This report follows a nanobody as residues in its paratope are replaced a few at a time, each variant being built on the best design so far, called the current lead. The target is a DUF2642 domain-containing protein from Paenibacillaceae. All binding effects described here are predictions from computed models, not laboratory findings. Residues are numbered sequentially along each chain shown.

Target sequence: MYTFGQQLLKNRHFYDHFRQEMPVQIYRHGIPVDIGLITAYDHQFIEMNHILYHRQRHTFVSRPGY

Starting nanobody sequence: QVQLVESGGALVQPGGSLRLSCAASGFTVSNYLMRWYRQAPGKEREWVAGMFSIRGFRSYEDSVKGRFTISRDDARNTVYLQMNSLKPEDTAVYYCNVLTKREYWGQGTQVTVSS

Predicted starting complex, target first:
Amino acid sequence: MYTFGQQLLKNRHFYDHFRQEMPVQIYRHGIPVDIGLITAYDHQFIEMNHILYHRQRHTFVSRPGY
Amino acid sequence: QVQLVESGGALVQPGGSLRLSCAASGFTVSNYLMRWYRQAPGKEREWVAGMFSIRGFRSYEDSVKGRFTISRDDARNTVYLQMNSLKPEDTAVYYCNVLTKREYWGQGTQVTVSS
Repeated sequence: MYTFGQQLLKNRHFYDHFRQEMPVQIYRHGIPVDIGLITAYDHQFIEMNHILYHRQRHTFVSRPGY
Repeated sequence: QVQLVESGGALVQPGGSLRLSCAASGFTVSNYLMRWYRQAPGKEREWVAGMFSIRGFRSYEDSVKGRFTISRDDARNTVYLQMNSLKPEDTAVYYCNVLTKREYWGQGTQVTVSS
């Protein structure tokens, strides 16, 4: 369903990764800052590894199989 | 069984205030992201506010920021939405929501702000 490196932009993408426990990598300004499983999300924030990441300030990509 | 029951919806005048309650059972509210959504007639359901388990961090949709406050009472396993400075645009059915392994919704409570 998701390809390696596909960007998460819509709530559906975050829902799918949360529900299916698919790894997500987080970037800020092109620099990788975290990788793991989403533990919560809303329209403004993604929670992962006990950190809240602002959706507008970070890039989120799918890492299936990682 | 997970259950969410909203209450507190009413008819109010513009500028008024209401407090909505979401009584939860079957899980502990402080362990999950608790969310409020609303749905106006003829519109899609939209996110309003959330309260994360991590340090009780609260987030708000831009149009309600400064007017609405989400909170919770862990002893009563209940989440609240305090709505101040209400506008006709806030008229909607308000829903409580949680996502555990599954997504759960309450039945909704009607808020009507009439000018």

The site poses a mixed chemical problem. Target strands offer greasy or aromatic surface at A40, Y41, F45, I51 and L52, but the acidic E47 sits among them, and the loops beside them carry the polar residues D42, H43, Q44 and H50. A binder must cover the hydrophobic patch without stranding polar groups.

In the starting model, the binder's CDR2 does most of this work. F52 lies against A40, D42, F45, E47 and L52; I54 meets E47, H50 and L52; F57 covers F45 and L52; and S59 hydrogen-bonds to D42 while touching F45. In CDR1, L33 contacts A40 and Y41, and the R35 side chain hydrogen-bonds to the backbone of Y41. CDR3 contributes L99, which reaches Y15, F18 and Y41. From the framework, W47 covers D42, H43 and Q44, and the backbone of Y60 hydrogen-bonds to Q44.

## F52W/I54L/L99V

The triple mutation F52W/I54L/L99V gives a predicted loss of affinity, and the starting design remains the current lead. All three binder residues touch the target's hydrophobic patch, and the model finds no reliable placement for their replacements. A plausible reason is size: tryptophan is bulkier than F52, while valine is shorter than L99. The three effects cannot be separated.

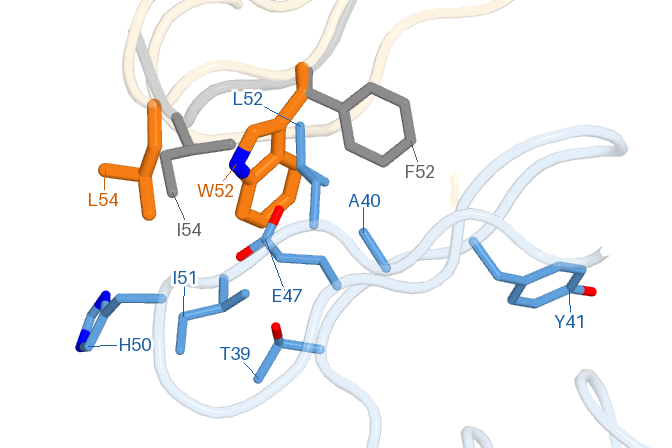
F52W and I54L laid onto the earlier design's pose, with old side chains gray, new ones orange and target residues including A40, E47 and L52 blue. Only one of the repeated predictions is pictured each time, with dashes for its possible hydrogen bonds; some don't hold up in repeat predictions, and the text doesn't count them.

## R35F/K101Y

With R35F/K101Y, the modelled interface deteriorates, so neither mutation is kept. R35 hydrogen-bonds through its side chain to the backbone of target Y41; K101, in CDR3, only grazes R19. Phenylalanine cannot make a side-chain hydrogen bond, which may explain part of the loss, although the variant's own contacts are not predicted reliably.

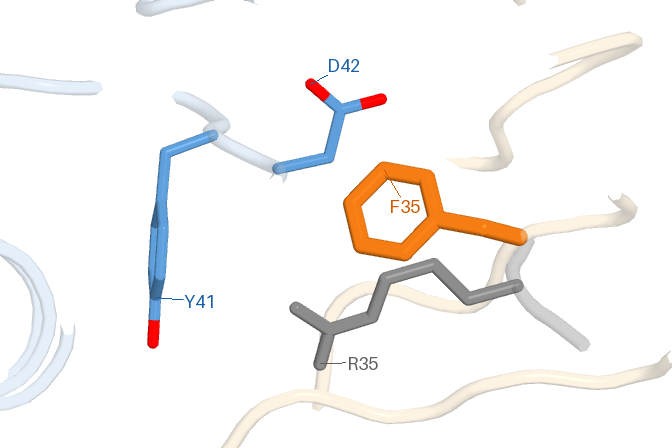
R35F beside target residues Y41 and D42.

## S53T/F57L

Predicted affinity decreases for S53T/F57L, and the current lead stands. S53 makes only slight contact with E47, whereas F57 lies on F45 and L52. The contacts do not explain the result: leucine is also hydrophobic, threonine is a modest change from serine, and the variant has no dependable modelled pose.

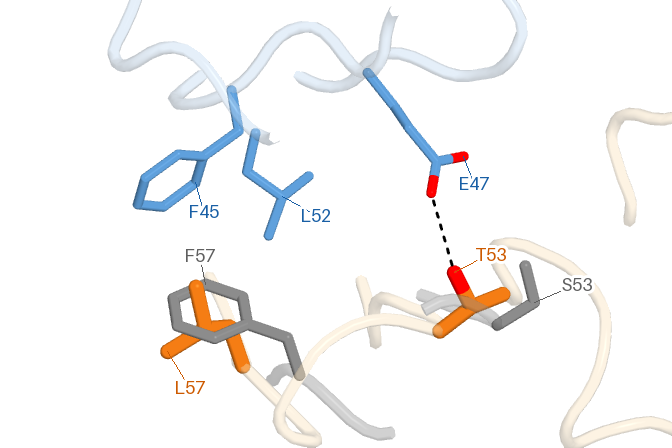
F57L and S53T beside target residues F45, E47 and L52.

## I54Y/T100Y/K101H

The variant I54Y/T100Y/K101H shows a predicted loss and is set aside. Before the change, I54 fills a space bounded by E47, H50 and L52, while T100 and K101 have only marginal contact with F18 and R19. Tyrosine is larger than isoleucine and adds a hydroxyl, so crowding at position 54 is a reasonable inference, but the two CDR3 mutations may also contribute.

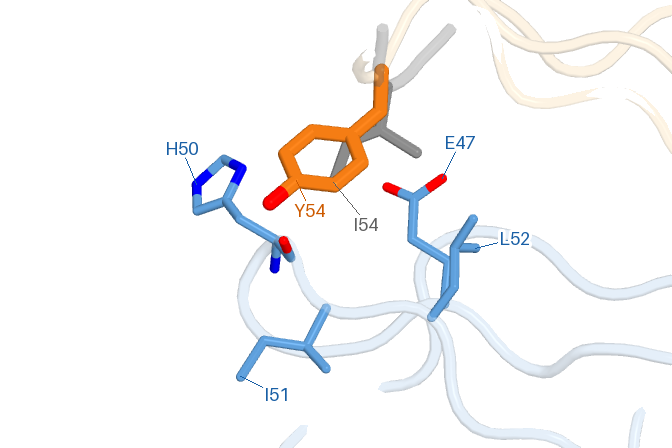
I54Y laid onto the earlier design's pose, near target residues E47, H50, I51 and L52.

## L33G/F52Y

Combining L33G with F52Y worsens the modelled interface, and the lead is unchanged. Glycine removes the whole side chain with which L33 covers A40 and Y41. Tyrosine keeps the ring of F52 but adds a polar hydroxyl within a largely hydrophobic contact. Lost greasy surface is the likely theme, though the model does not show where the new residues settle.

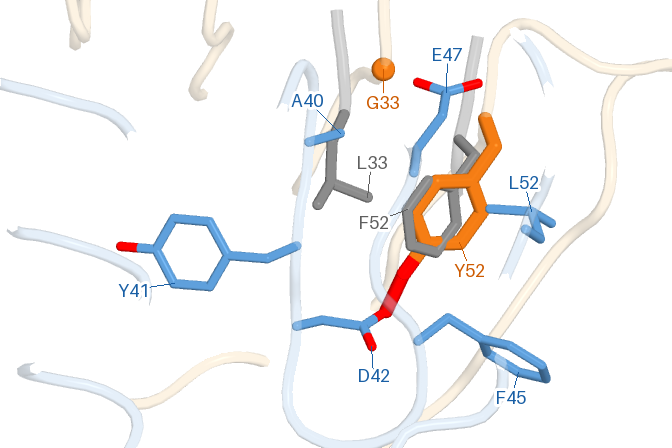
F52Y and L33G beside target residues A40, Y41, F45, E47 and L52.

## R35W/S59Q

R35W/S59Q brings a decrease in predicted affinity and is not carried forward. R35 holds the backbone of Y41, and S59 pairs a hydrogen bond to D42 with contact on F45. Both replacements are uncertain in the model. Tryptophan gives up arginine's positive charge, and glutamine is much longer than serine; either change could disturb these polar contacts.

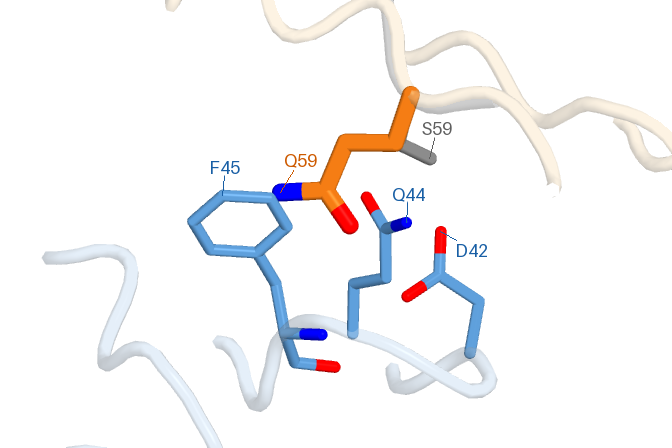
S59Q laid onto the earlier design's pose, near target residues D42, Q44 and F45.

## F52R/L99V

For F52R/L99V the prediction is again a loss, leaving the lead as it was. F52 is surrounded by A40, D42, F45, E47 and L52. Arginine could in principle attract the acidic D42 and E47, but it would also bring a charge to the hydrophobic F45 and L52, a probable cost. L99V shortens a second contact residue, so the blame cannot be assigned.

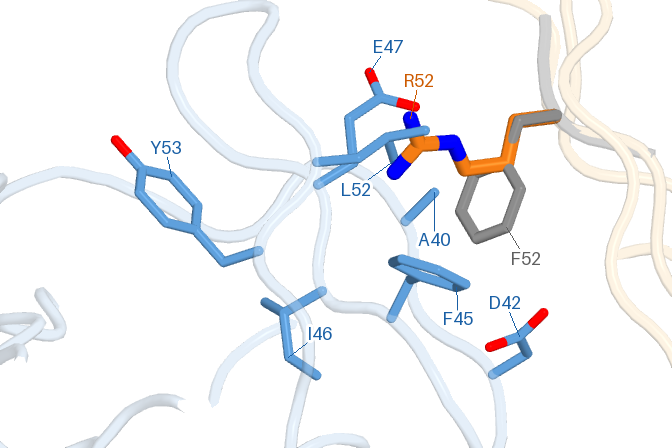
F52R laid onto the earlier design's pose, near target residues including D42, F45, E47 and L52.

## N31S/G56S/R58K

N31S/G56S/R58K leaves predicted affinity essentially unchanged, and the current lead is retained without these mutations. None of the three binder residues has a lasting contact with the target, before or after. The simplest inference is that small, conservative changes at positions away from the contact surface have little to act on.

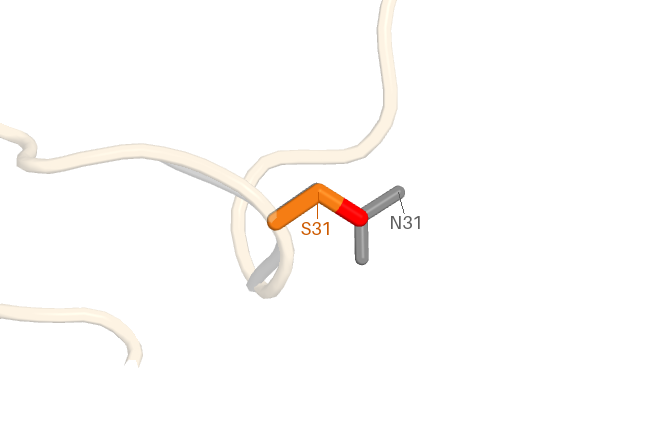
N31S, with no target residue close enough to be drawn.

## L33N/S53K

The modelled interface deteriorates with L33N/S53K, which is therefore dropped. L33 lies on A40 and Y41, where asparagine offers a polar amide in place of a greasy side chain; that mismatch may account for the loss. S53K puts a positive charge near E47, but no trustworthy pose shows whether the two residues meet.

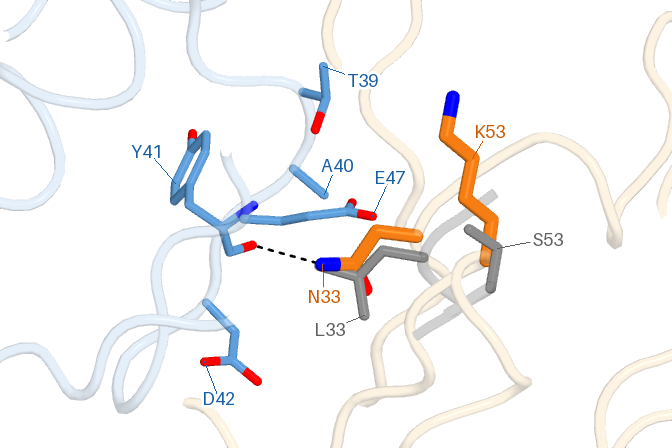
L33N and S53K beside target residues A40, Y41, D42 and E47.

## F57L/E103N

A predicted loss follows F57L/E103N, and the lead does not change. F57 covers F45 and L52, while E103 in CDR3 has no steady contact with the target. As leucine should still suit a hydrophobic surface, the recorded contacts give no clear reason for the decline, and the paired mutation prevents it from being pinned on position 57.

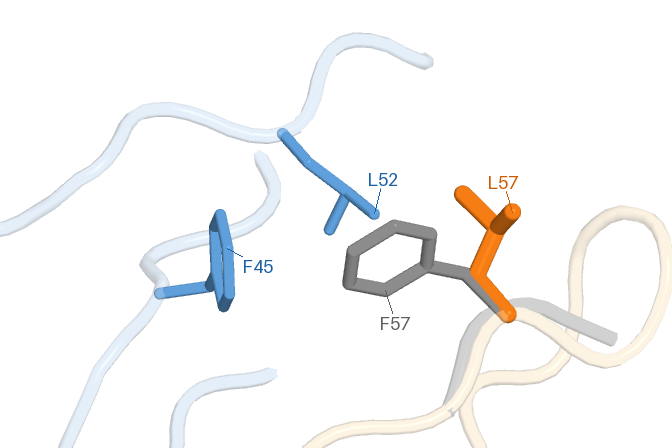
F57L laid onto the earlier design's pose, near target residues F45 and L52.

## R35K/S53K

With R35K/S53K, predicted affinity increases, and both mutations enter the current lead. K35 preserves the side-chain hydrogen bond to the backbone of Y41, and K53 still touches E47 only lightly. Lysine retains the positive charge at position 35, and at position 53 it adds one near an acidic residue. That attraction may help, but the pair was tested together and the listed contacts scarcely change.

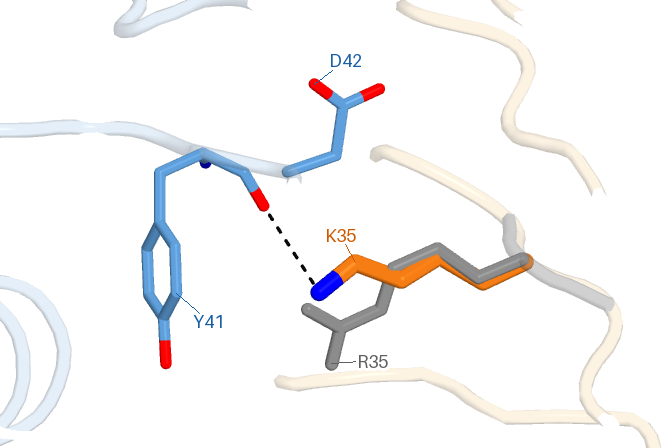
R35K beside target residues Y41 and D42.

## F52W/I54K

Built on the lead with K35 and K53, F52W/I54K produces a large predicted loss and is rejected. F52 keeps its broad contact in that lead, and I54 now reaches I51 as well as E47, H50 and L52. Lysine could be drawn to E47, yet it places a charge beside I51 and L52, while tryptophan enlarges the neighboring side chain. Both are plausible costs.

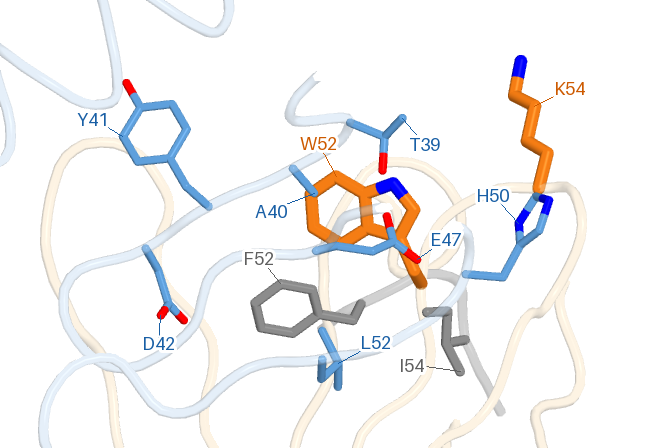
F52W and I54K beside target residues including A40, E47, H50 and L52.

## I54F/S59H

I54F/S59H sharply lowers predicted affinity, so the lead keeps I54 and S59. Phenylalanine is hydrophobic like isoleucine but bulkier and flat, and histidine is much larger than the serine that bonds to D42 and touches F45. Excess size at one or both positions is a fair inference; the model gives no secure view of the new contacts.

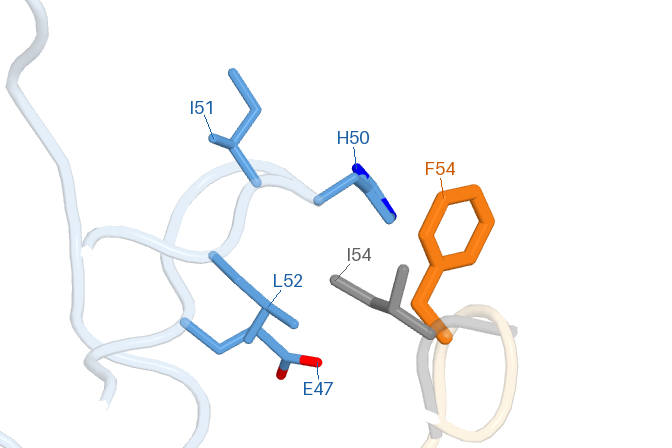
I54F laid onto the earlier design's pose, near target residues E47, H50, I51 and L52.

## K35H/F52Y

The modelled interface deteriorates strongly with K35H/F52Y, and neither mutation is adopted. K35 supplies the hydrogen bond to the backbone of Y41, and histidine is a shorter, more rigid substitute. F52Y again adds a hydroxyl to the ring that faces F45 and L52. Either change could contribute, and this variant cannot separate them.

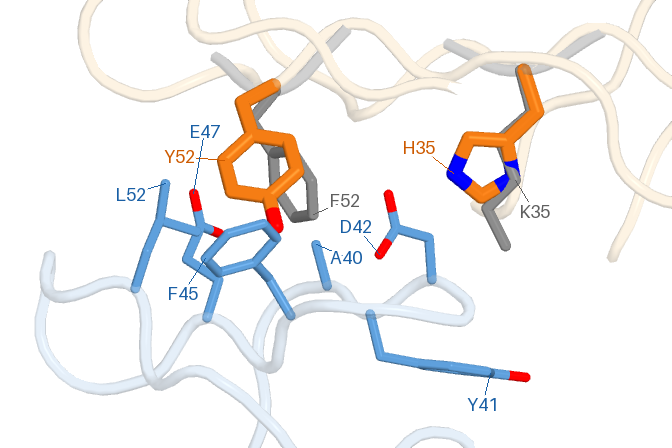
F52Y and K35H laid onto the earlier design's pose, near target residues including Y41, D42, F45 and L52.

## F57Q/S59T/L99Y

F57Q/S59T/L99Y yields a predicted gain, and all three mutations join the current lead. Q57 still covers F45 and L52. T59 keeps the hydrogen bond to D42 and the contact with F45, while adding contact with Q44. Y99 remains on F18 but no longer reaches Y15 or Y41. Threonine's extra methyl group may favor the broader contact at position 59, although the gain belongs to the three mutations together.

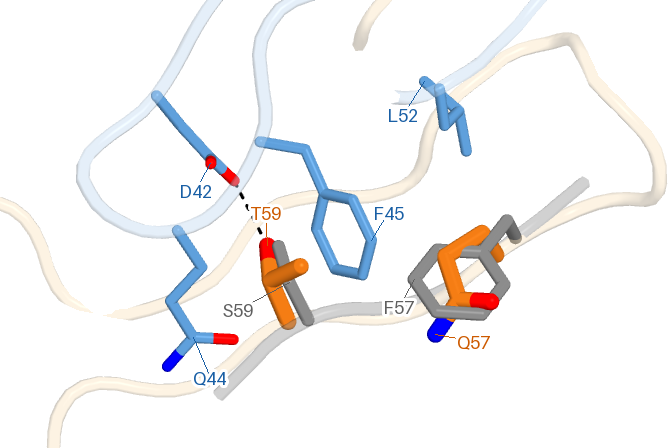
S59T and F57Q beside target residues D42, Q44, F45 and L52.

## K53S/I54V

For K53S/I54V there is a large predicted gain, and the lead takes up both mutations, returning position 53 to serine. S53 touches E47 as lightly as K53 did. V54 keeps E47, H50 and L52 but gives up I51. Elsewhere, L33 loses Y41, K35 loses its hydrogen bond to the Y41 backbone, and W47 loses D42. Valine's smaller size may ease the fit, but the contact list, which mostly shrinks, does not explain so large a gain.

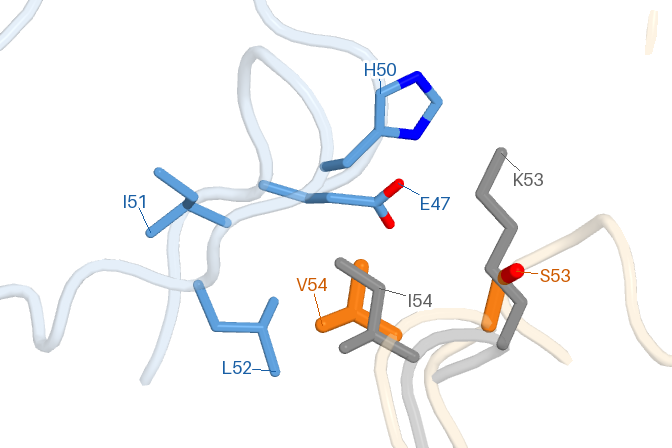
I54V and K53S beside target residues E47, H50, I51 and L52.

## F52Y/V54I

F52Y/V54I causes a large predicted loss, and the lead keeps F52 and V54. Before the change, F52 covers A40, Y41, D42, F45, E47 and L52, with V54 alongside on E47, H50 and L52. The added hydroxyl at position 52 and the larger side chain at 54 are both possible causes. Isoleucine occupied position 54 in earlier leads, so it is not unworkable in itself.

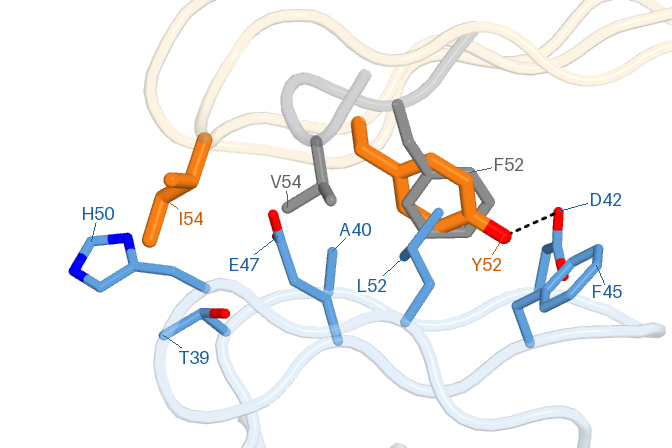
F52Y and V54I beside target residues including A40, F45, E47, H50 and L52.

## The overall best design

The best design is the K53S/I54V variant, predicted to bind far better than the starting nanobody. Relative to that start it carries R35K, I54V, F57Q, S59T and L99Y.

Final nanobody sequence: QVQLVESGGALVQPGGSLRLSCAASGFTVSNYLMKWYRQAPGKEREWVAGMFSVRGQRTYEDSVKGRFTISRDDARNTVYLQMNSLKPEDTAVYYCNVYTKREYWGQGTQVTVSS

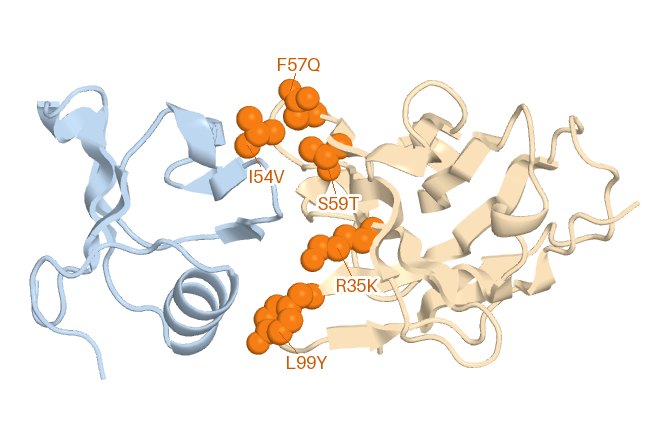
The whole final complex, with the target pale blue, the binder pale orange and the side chains that differ from the start shown as orange spheres.

## What this target wants from a binder

The predictions favor a compact hydrophobic core in CDR2, edged by small polar groups. Position 52 carries the broadest contact and is best left as phenylalanine: every variant with tryptophan, tyrosine or arginine there is predicted to be worse, though always alongside another mutation. Position 54 favors a compact, branched aliphatic residue, with valine in the best design; variants with leucine, lysine or a large aromatic residue all lose.

Position 59 favors a small hydroxyl residue that can bond to D42. Serine serves and threonine appears in the better design, while the variants with glutamine and histidine decline. Position 57 tolerates glutamine over F45 and L52, so an aromatic ring is not essential there; why both leucine variants fail remains unclear.

In CDR1, the predictions favor keeping leucine at position 33 against A40, and lysine at 35 over the aromatic replacements tried, even though its hydrogen bond is absent from the final model. In CDR3, tyrosine at position 99 suits F18, whereas both variants with the shorter valine lose. Position 53 can be serine or lysine in a lead, so its light contact with E47 offers no firm rule.

The main things to avoid are charge or extra bulk in the hydrophobic core and long replacements beside D42. Since most mutations were tested in combination, these remain preferences to test one at a time.